A minibinder against ribosomal protein uL18

Our starting design is a 63-residue minibinder with three helices, and it sits across strands and loops of the large ribosomal subunit protein uL18 from Anaeromyxobacter dehalogenans. Every structure and every effect on binding here comes from computer prediction, and none is measured.

Target sequence: MAKHVTTREKRRARIRRKISGTELRPRLTIYKSLKHMYAQLVDDVAGKTLVSVATTSKALKGELGDEDKTGAAKKVGEALAKAAKAKGIEQVVFDRNGFDYHGRVEAVAAAAREAGLKF

Starting binder: EELSEETRRKGYDIILRGFRIQTAKQDDAERLERSFIQLVDQMDAESFLIMAEDFLEILEANQ

A model of the two together, with the target as the first chain:
Amino acid sequence: MAKHVTTREKRRARIRRKISGTELRPRLTIYKSLKHMYAQLVDDVAGKTLVSVATTSKALKGELGDEDKTGAAKKVGEALAKAAKAKGIEQVVFDRNGFDYHGRVEAVAAAAREAGLKF
Amino acid sequence: EELSEETRRKGYDIILRGFRIQTAKQDDAERLERSFIQLVDQMDAESFLIMAEDFLEILEANQ
């Protein structure tokens, strides 16, 4: 009769993690592929992306020549924070869904936080 | 740089198939895909092609 990590507990965790971004406090999402990192700030109310930065961006292209994947991820985080500040965005809601929070994902988030984004 | 409709369709197919492989076991896969599509829709042509190549490698690795 006992449940292993009950279905109720899993459902409650998912409910608490229904993260929604707004224009003033957008949702930070991070995606990764084999070679690249992609980050965006999403306004879920308007259904649009306010900021997007990736290791493929023109702004970062010349700066990533010798960086390892973690160094490149840091530059994505720094660029994300800079673009957010230019639009008056100081706070974000971090959405960790989709990928493990370590390695490159952690590097993006840490760099964004260090560059001044609050989350 | 403008992309032909055919190139965009092929790129989207590759990108979405690769994304779905990576998110197949996530609880919020549909929500993640919706916001991911918004990101892809806003990419310039060069970034789009680079992403498509990157995701093609994901498809090939998953064979």
């Amino acid at each position: 009769m006992a449940k292993h990590v009950t279905t109720r507990e899993k459902r409650r965790a998912r409910i608490r993690r229904k993260i929604s971004g707004t224009e003033l406090r957008p949702r930070l999402t991070i995606y990764k592929s084999l070679k690249h990192m992609y980050a965006q700030l999403v306004d879920d109310v308007a259904g649009k992306t306010l900021v997007s930065v990736a290791t493929t961006s023109k702004a970062l292209k010349g700066e990533l020549g010798d960086e390892d994947k973690t160094g490149a991820a840091k530059k994505v985080g720094e660029a994300l924070a800079k673009a957010a500040k230019a639009k008056g965005i100081e706070q974000v809601v971090f959405d960790r869904n989709g990928f493990d929070y370590h390695g490159r994902v952690e590097a993006v988030a840490a760099a964004a936080r260090e560059a001044g984004l609050k989350f | 740089e403008e992309l032909s409709e055919e190139t965009r369709r092929k790129g989207y197919d590759i990108i979405l198939r690769g994304f779905r492989i990576q998110t197949a076991k996530q609880d919020d896969a549909e929500r993640l895909e919706r916001s991911f599509i918004q990101l892809v829709d806003q990419m310039d042509a060069e970034s789009f092609l680079i992403m498509a190549e990157d995701f093609l490698e994901i498809l090939e690795a998953n064979q």

The binder's first helix and the loop after it reach target Y31, K32 and the loop from N97 to F99. Helix 2 crosses the strands bearing target Y31, Y38 and Q40. Helix 3 follows the target loop from S33 to H36. Each new design is made from, and compared with, the best so far, which we call the reference.

1. We begin with Q26→L, in the loop after helix 1, and the modelled interaction stays about the same. Glutamine and leucine both rest against target G98, so trading an amide for a hydrocarbon brings this position no new partner. The starting design remains the reference.

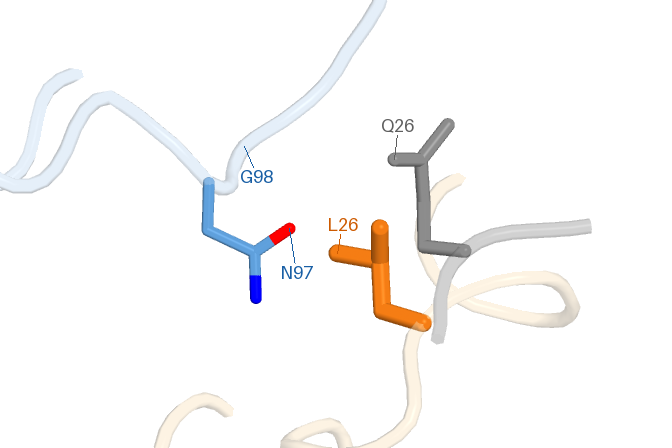
Q26→L beside target N97 and G98, with the old side chain gray, the new one orange and target residues blue. Here and below, any dashes link polar atoms that lie close in one sampled model; the discussion ignores those that don't recur across predictions.

2. With F55→Y, in helix 3, the modelled interaction gets stronger. Either ring lies against target S33, and the added hydroxyl shows no hydrogen bond to the target. Nearby, binder D54 and E57 gain contact with target L34, so the benefit may lie in how the helix settles against that loop. We keep Y55.

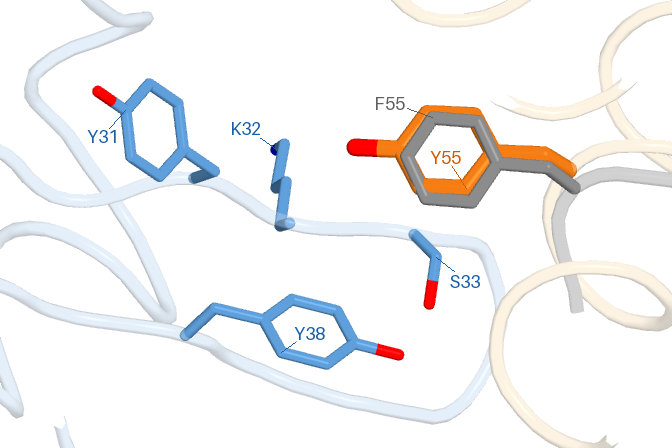
F55→Y with target Y31, K32, S33 and Y38.

3. Next come I50→E, M51→L and D54→V, all in helix 3, and the modelled interaction becomes far weaker. In the reference, binder I50 touches target H36 and T56, binder M51 meets target Y38, and binder D54 hydrogen-bonds to target S33 and the neighbouring backbone. Valine cannot make those bonds, which is a plausible cause. But this design cannot be placed reliably, and we cannot separate the substitutions. None is kept.

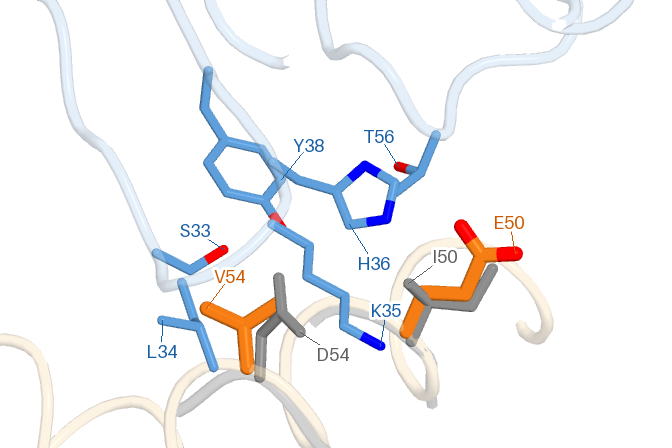
D54→V and I50→E, laid onto the reference pose, with target S33 to H36, Y38 and T56.

4. Further along helix 3, E57→Q with I58→V leaves the modelled interaction essentially unchanged. Position 57 goes from resting on target L34 to grazing it and target K35, while position 58 shifts from target S33 to L34. These contacts seem to tolerate some rearrangement, and the reference stands.

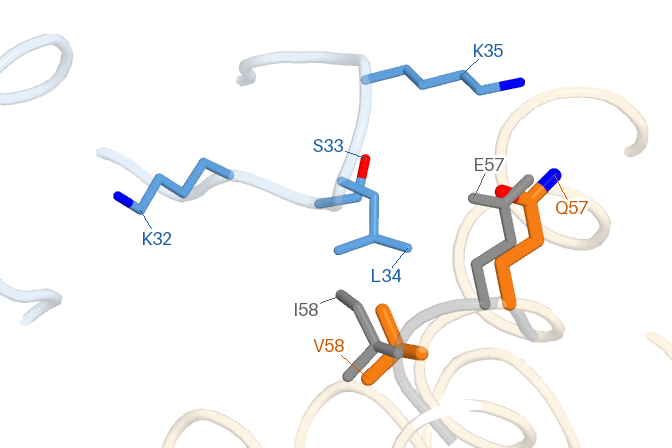
I58→V and E57→Q beside target K32 to K35.

5. The substitution Y55→A weakens the modelled interaction. Tyrosine leans on target S33, whereas alanine makes no lasting contact, and binder L39 also loses its packing against target Y31 and Q40. A large ring here probably supports the interface beyond its own neighbours. Y55 stays.

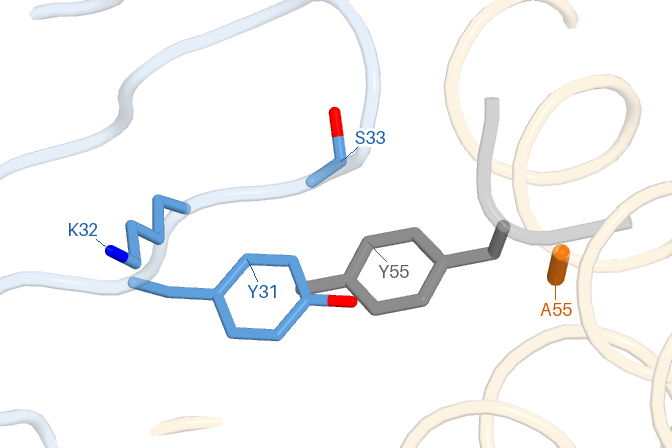
Y55→A with target Y31, K32 and S33.

6. Turning to helix 2, Q38→L makes the modelled interaction stronger. Glutamine hydrogen-bonds to target G47 and T49 and touches K48; leucine gives up those bonds and lies against target G47 and K48. Exposed hydrogen bonds compete with water, so a nonpolar contact along lysine's hydrocarbon stem may be worth more. Binder E30 also gains a salt bridge to target R16. This design becomes the reference.

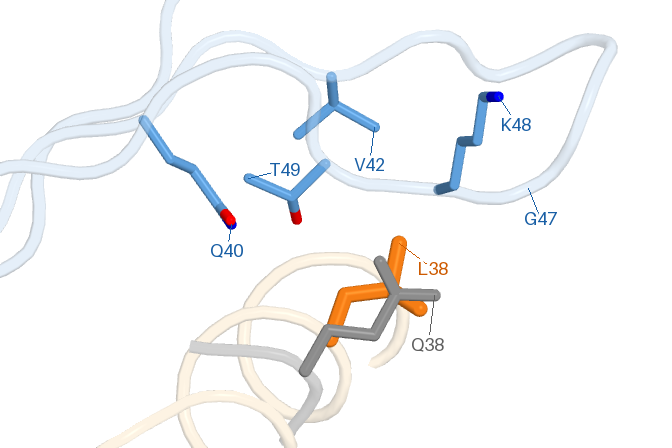
Q38→L among target Q40, V42 and G47 to T49.

7. Back in helix 3, we try M51→S, and the modelled interaction strengthens. Methionine simply touches target Y38, while serine hydrogen-bonds to it. The smaller side chain may also let its neighbours approach, since binder Q42 now bonds to target S52 and binder S47 meets target T56, although the salt bridge from binder E30 goes. S51 is carried forward.

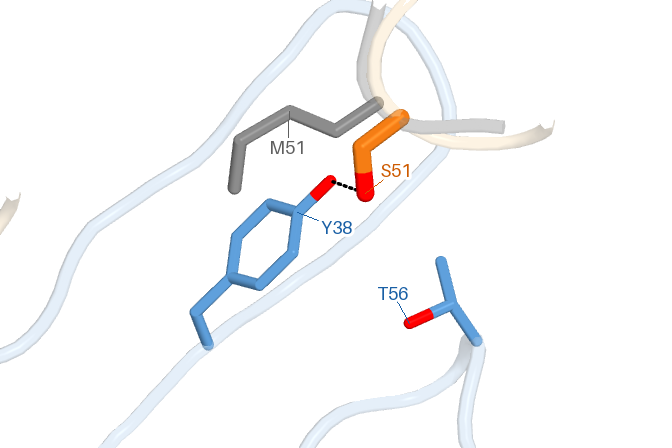
M51→S with target Y38 and T56.

8. D44→E, in the loop between helices 2 and 3, gives a far weaker modelled interaction. The aspartate has no consistent contact with the target, and the glutamate design has no dependable placement, so contacts do not explain this. Aspartate often stabilizes turns and helix starts, which may be its role here. We retain D44.

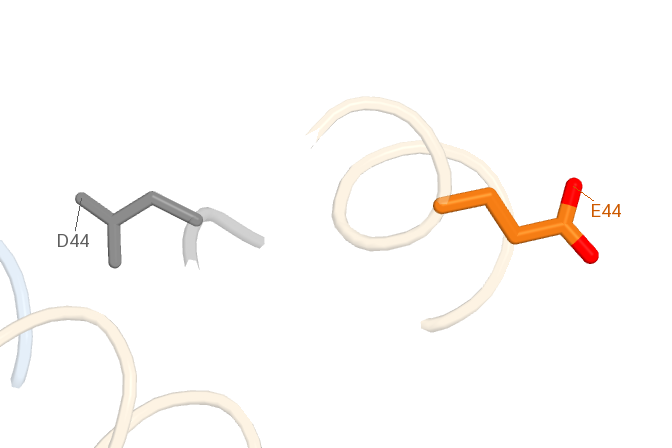
D44→E laid onto the reference pose, with no target residue near enough to draw.

9. When D54→V is paired with E57→V, the modelled interaction weakens sharply. In the reference, binder D54 hydrogen-bonds to target S33 and the backbone of L34, K35 and H36, and binder E57 forms a salt bridge with target K35. Valines can supply neither kind of bond, and the prediction finds no convincing arrangement. Either substitution could be responsible, and both are dropped.

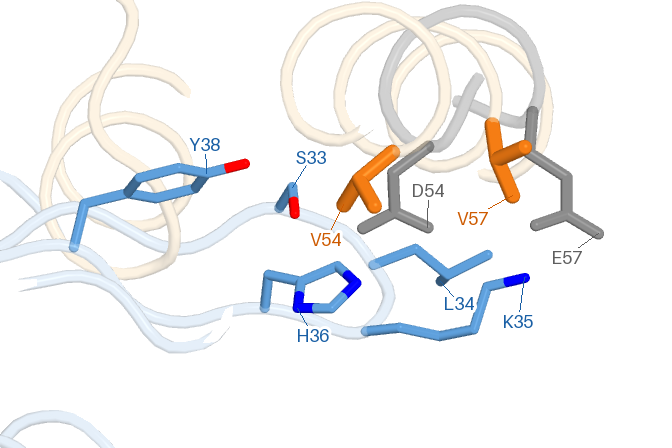
D54→V and E57→V, laid onto the reference pose, with target S33 to H36 and Y38.

10. Now we take D54→Q alone: the modelled interaction is far weaker, and the binder's position becomes uncertain. Glutamine can hydrogen-bond, but it is longer and uncharged. The target loop from S33 to H36 apparently needs a short carboxylate against its backbone, an inference that also fits both designs with valine here. The reference keeps D54.

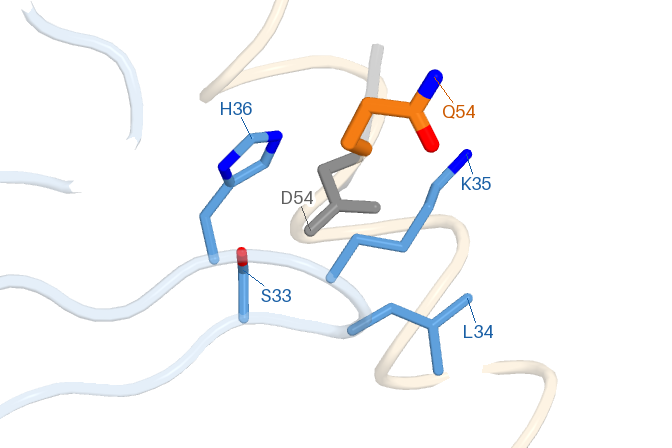
D54→Q laid onto the reference pose, beside target S33 to H36.

11. With I50→L, in helix 3, the modelled interaction holds about level. Isoleucine touches target H36 and T56, and leucine retains only T56. The exact branching of this nonpolar side chain seems to matter little, and we stay with I50.

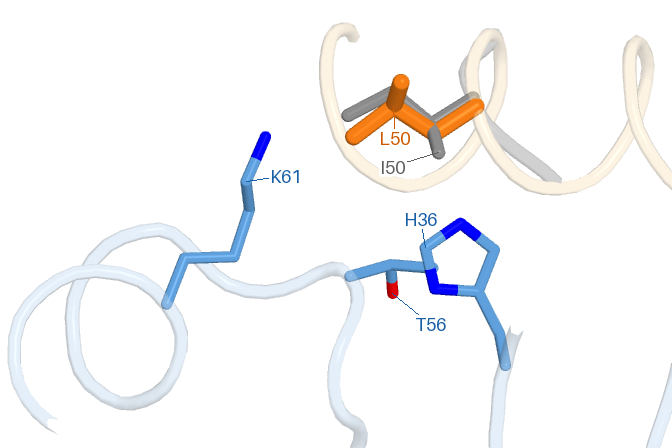
I50→L with target H36, T56 and K61.

12. Combining Q26→H in the loop with S35→W in helix 2 makes the modelled interaction much weaker. In the reference, binder Q26 only brushes target G98, but binder S35 hydrogen-bonds to target Y31 and sits against V42. Tryptophan is probably too bulky for that spot, though with paired substitutions and no trustworthy placement we cannot be sure. Neither is kept.

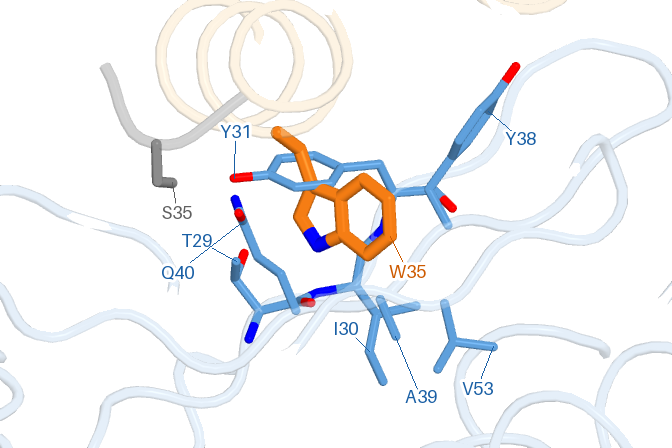
S35→W laid onto the reference pose, with target residues including T29, Y31, Y38 and Q40.

13. This design carries E1→Q, Q26→M and A61→R, and its modelled interaction is stronger. Position 1 has no stable target contact either way. Methionine at 26 lies against target G98 and F99, where glutamine only skimmed G98. Arginine at 61, near the end of helix 3, reaches target L34, which alanine did not. Both longer reaches could help, but neither is tested alone. All three substitutions enter the reference.

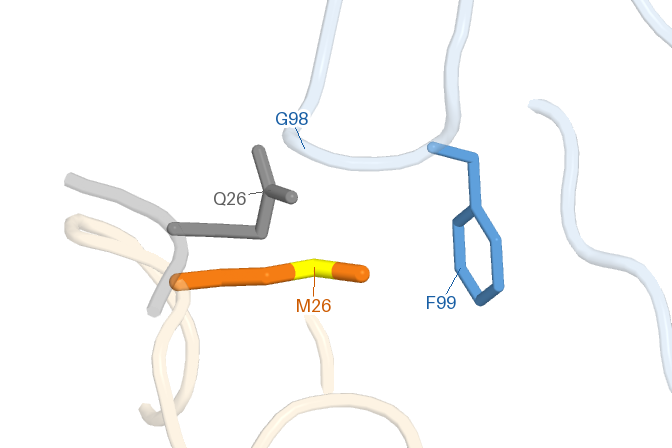
Q26→M beside target G98 and F99.

14. Together, K10→R, L32→M and D44→E weaken the modelled interaction greatly. Of the original residues, only binder L32, in helix 2, steadily touches the target, at Y31 and N97. The new design cannot be positioned with confidence. Since D44→E is so damaging alone, it could account for this, and we learn little about the others. The reference is unchanged.

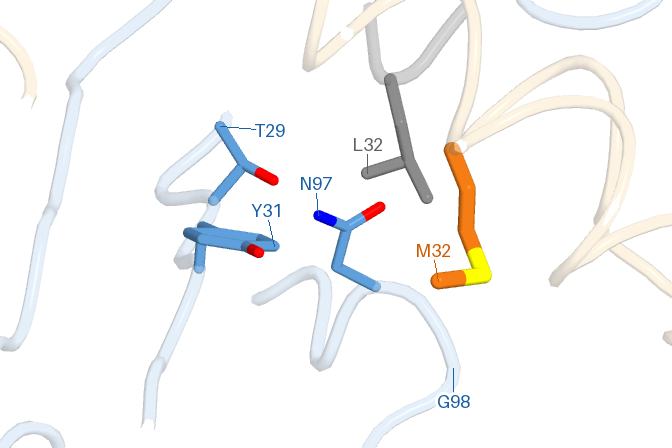
L32→M with target T29, Y31, N97 and G98.

15. Pairing L32→M with A45→P gives a much weaker modelled interaction. Methionine keeps leucine's contacts with target Y31 and N97 and adds F99, while position 45 has no regular target partner before or after. Elsewhere, binder S35 loses its hydrogen bond to target Y31, and binder D54 its bond to the backbone of target L34. Proline may disturb the start of helix 3, or methionine may shift helix 2. We keep neither.

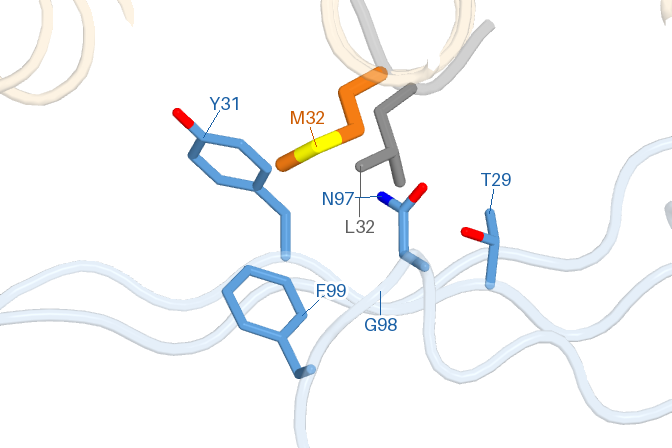
L32→M with target T29, Y31 and N97 to F99.

16. With E53→A and L59→I, both in helix 3, the modelled interaction gets stronger. Neither position makes sustained contact with the target in either design. Binder D54 regains packing against target S33 and binder T23 loses it against target F99, which does not clearly explain the result. The effect may be indirect, and both substitutions are kept.

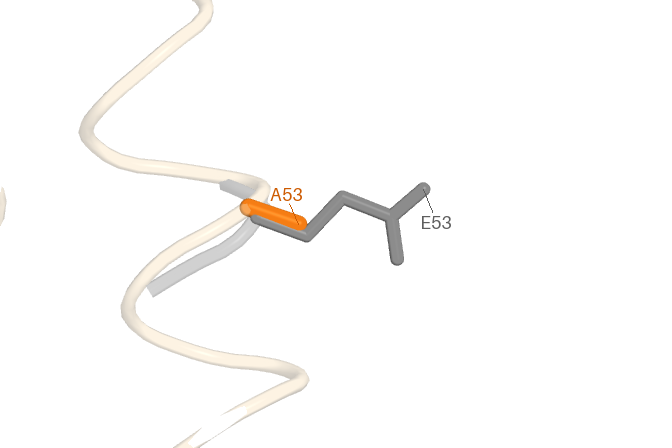
E53→A, with no target residue near enough to draw.

That last design is the best overall, with a confidently predicted interface and a modelled interaction far stronger than at the start. It carries E1→Q, Q26→M, Q38→L, M51→S, E53→A, F55→Y, L59→I and A61→R.

Final binder: QELSEETRRKGYDIILRGFRIQTAKMDDAERLERSFILLVDQMDAESFLISAADYLEIIERNQ

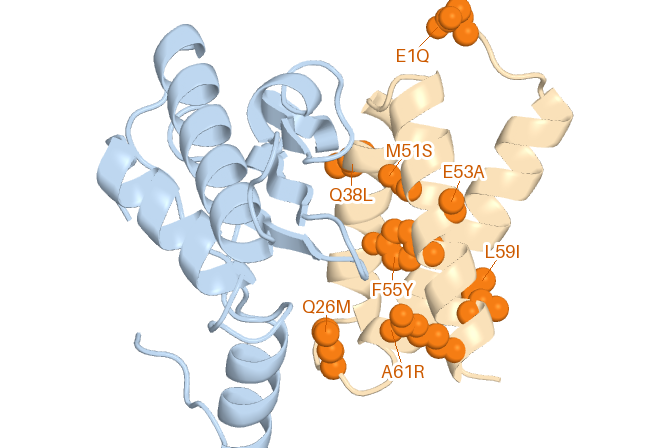
The final complex, with the target pale blue, the binder pale orange and side chains that differ from the start as orange spheres.

So what does this target want from a binder? Along helix 3, the predictions favor aspartate at 54 to hydrogen-bond into the target loop from S33 to H36, tyrosine at 55 beside it, and a small hydrogen-bonding serine at 51 facing target Y38. Position 50 accepts isoleucine or leucine.

Along helix 2, they favor leucine at 38 against target K48. The best design also keeps nonpolar L32, F36 and L39 around target Y31, a small serine at 35 bonded to that tyrosine, and R31 in a salt bridge with target D95. At the edges, methionine at 26 and arginine at 61 reach target F99 and L34 respectively, though their support comes only from a combined design.

The predictions argue against replacing binder D54, removing the ring at 55, or lengthening binder D44 to glutamate, even though that residue has no steady hold on the target. With less certainty, because none is tested alone, they also discourage tryptophan at 35, methionine at 32 and proline at 45.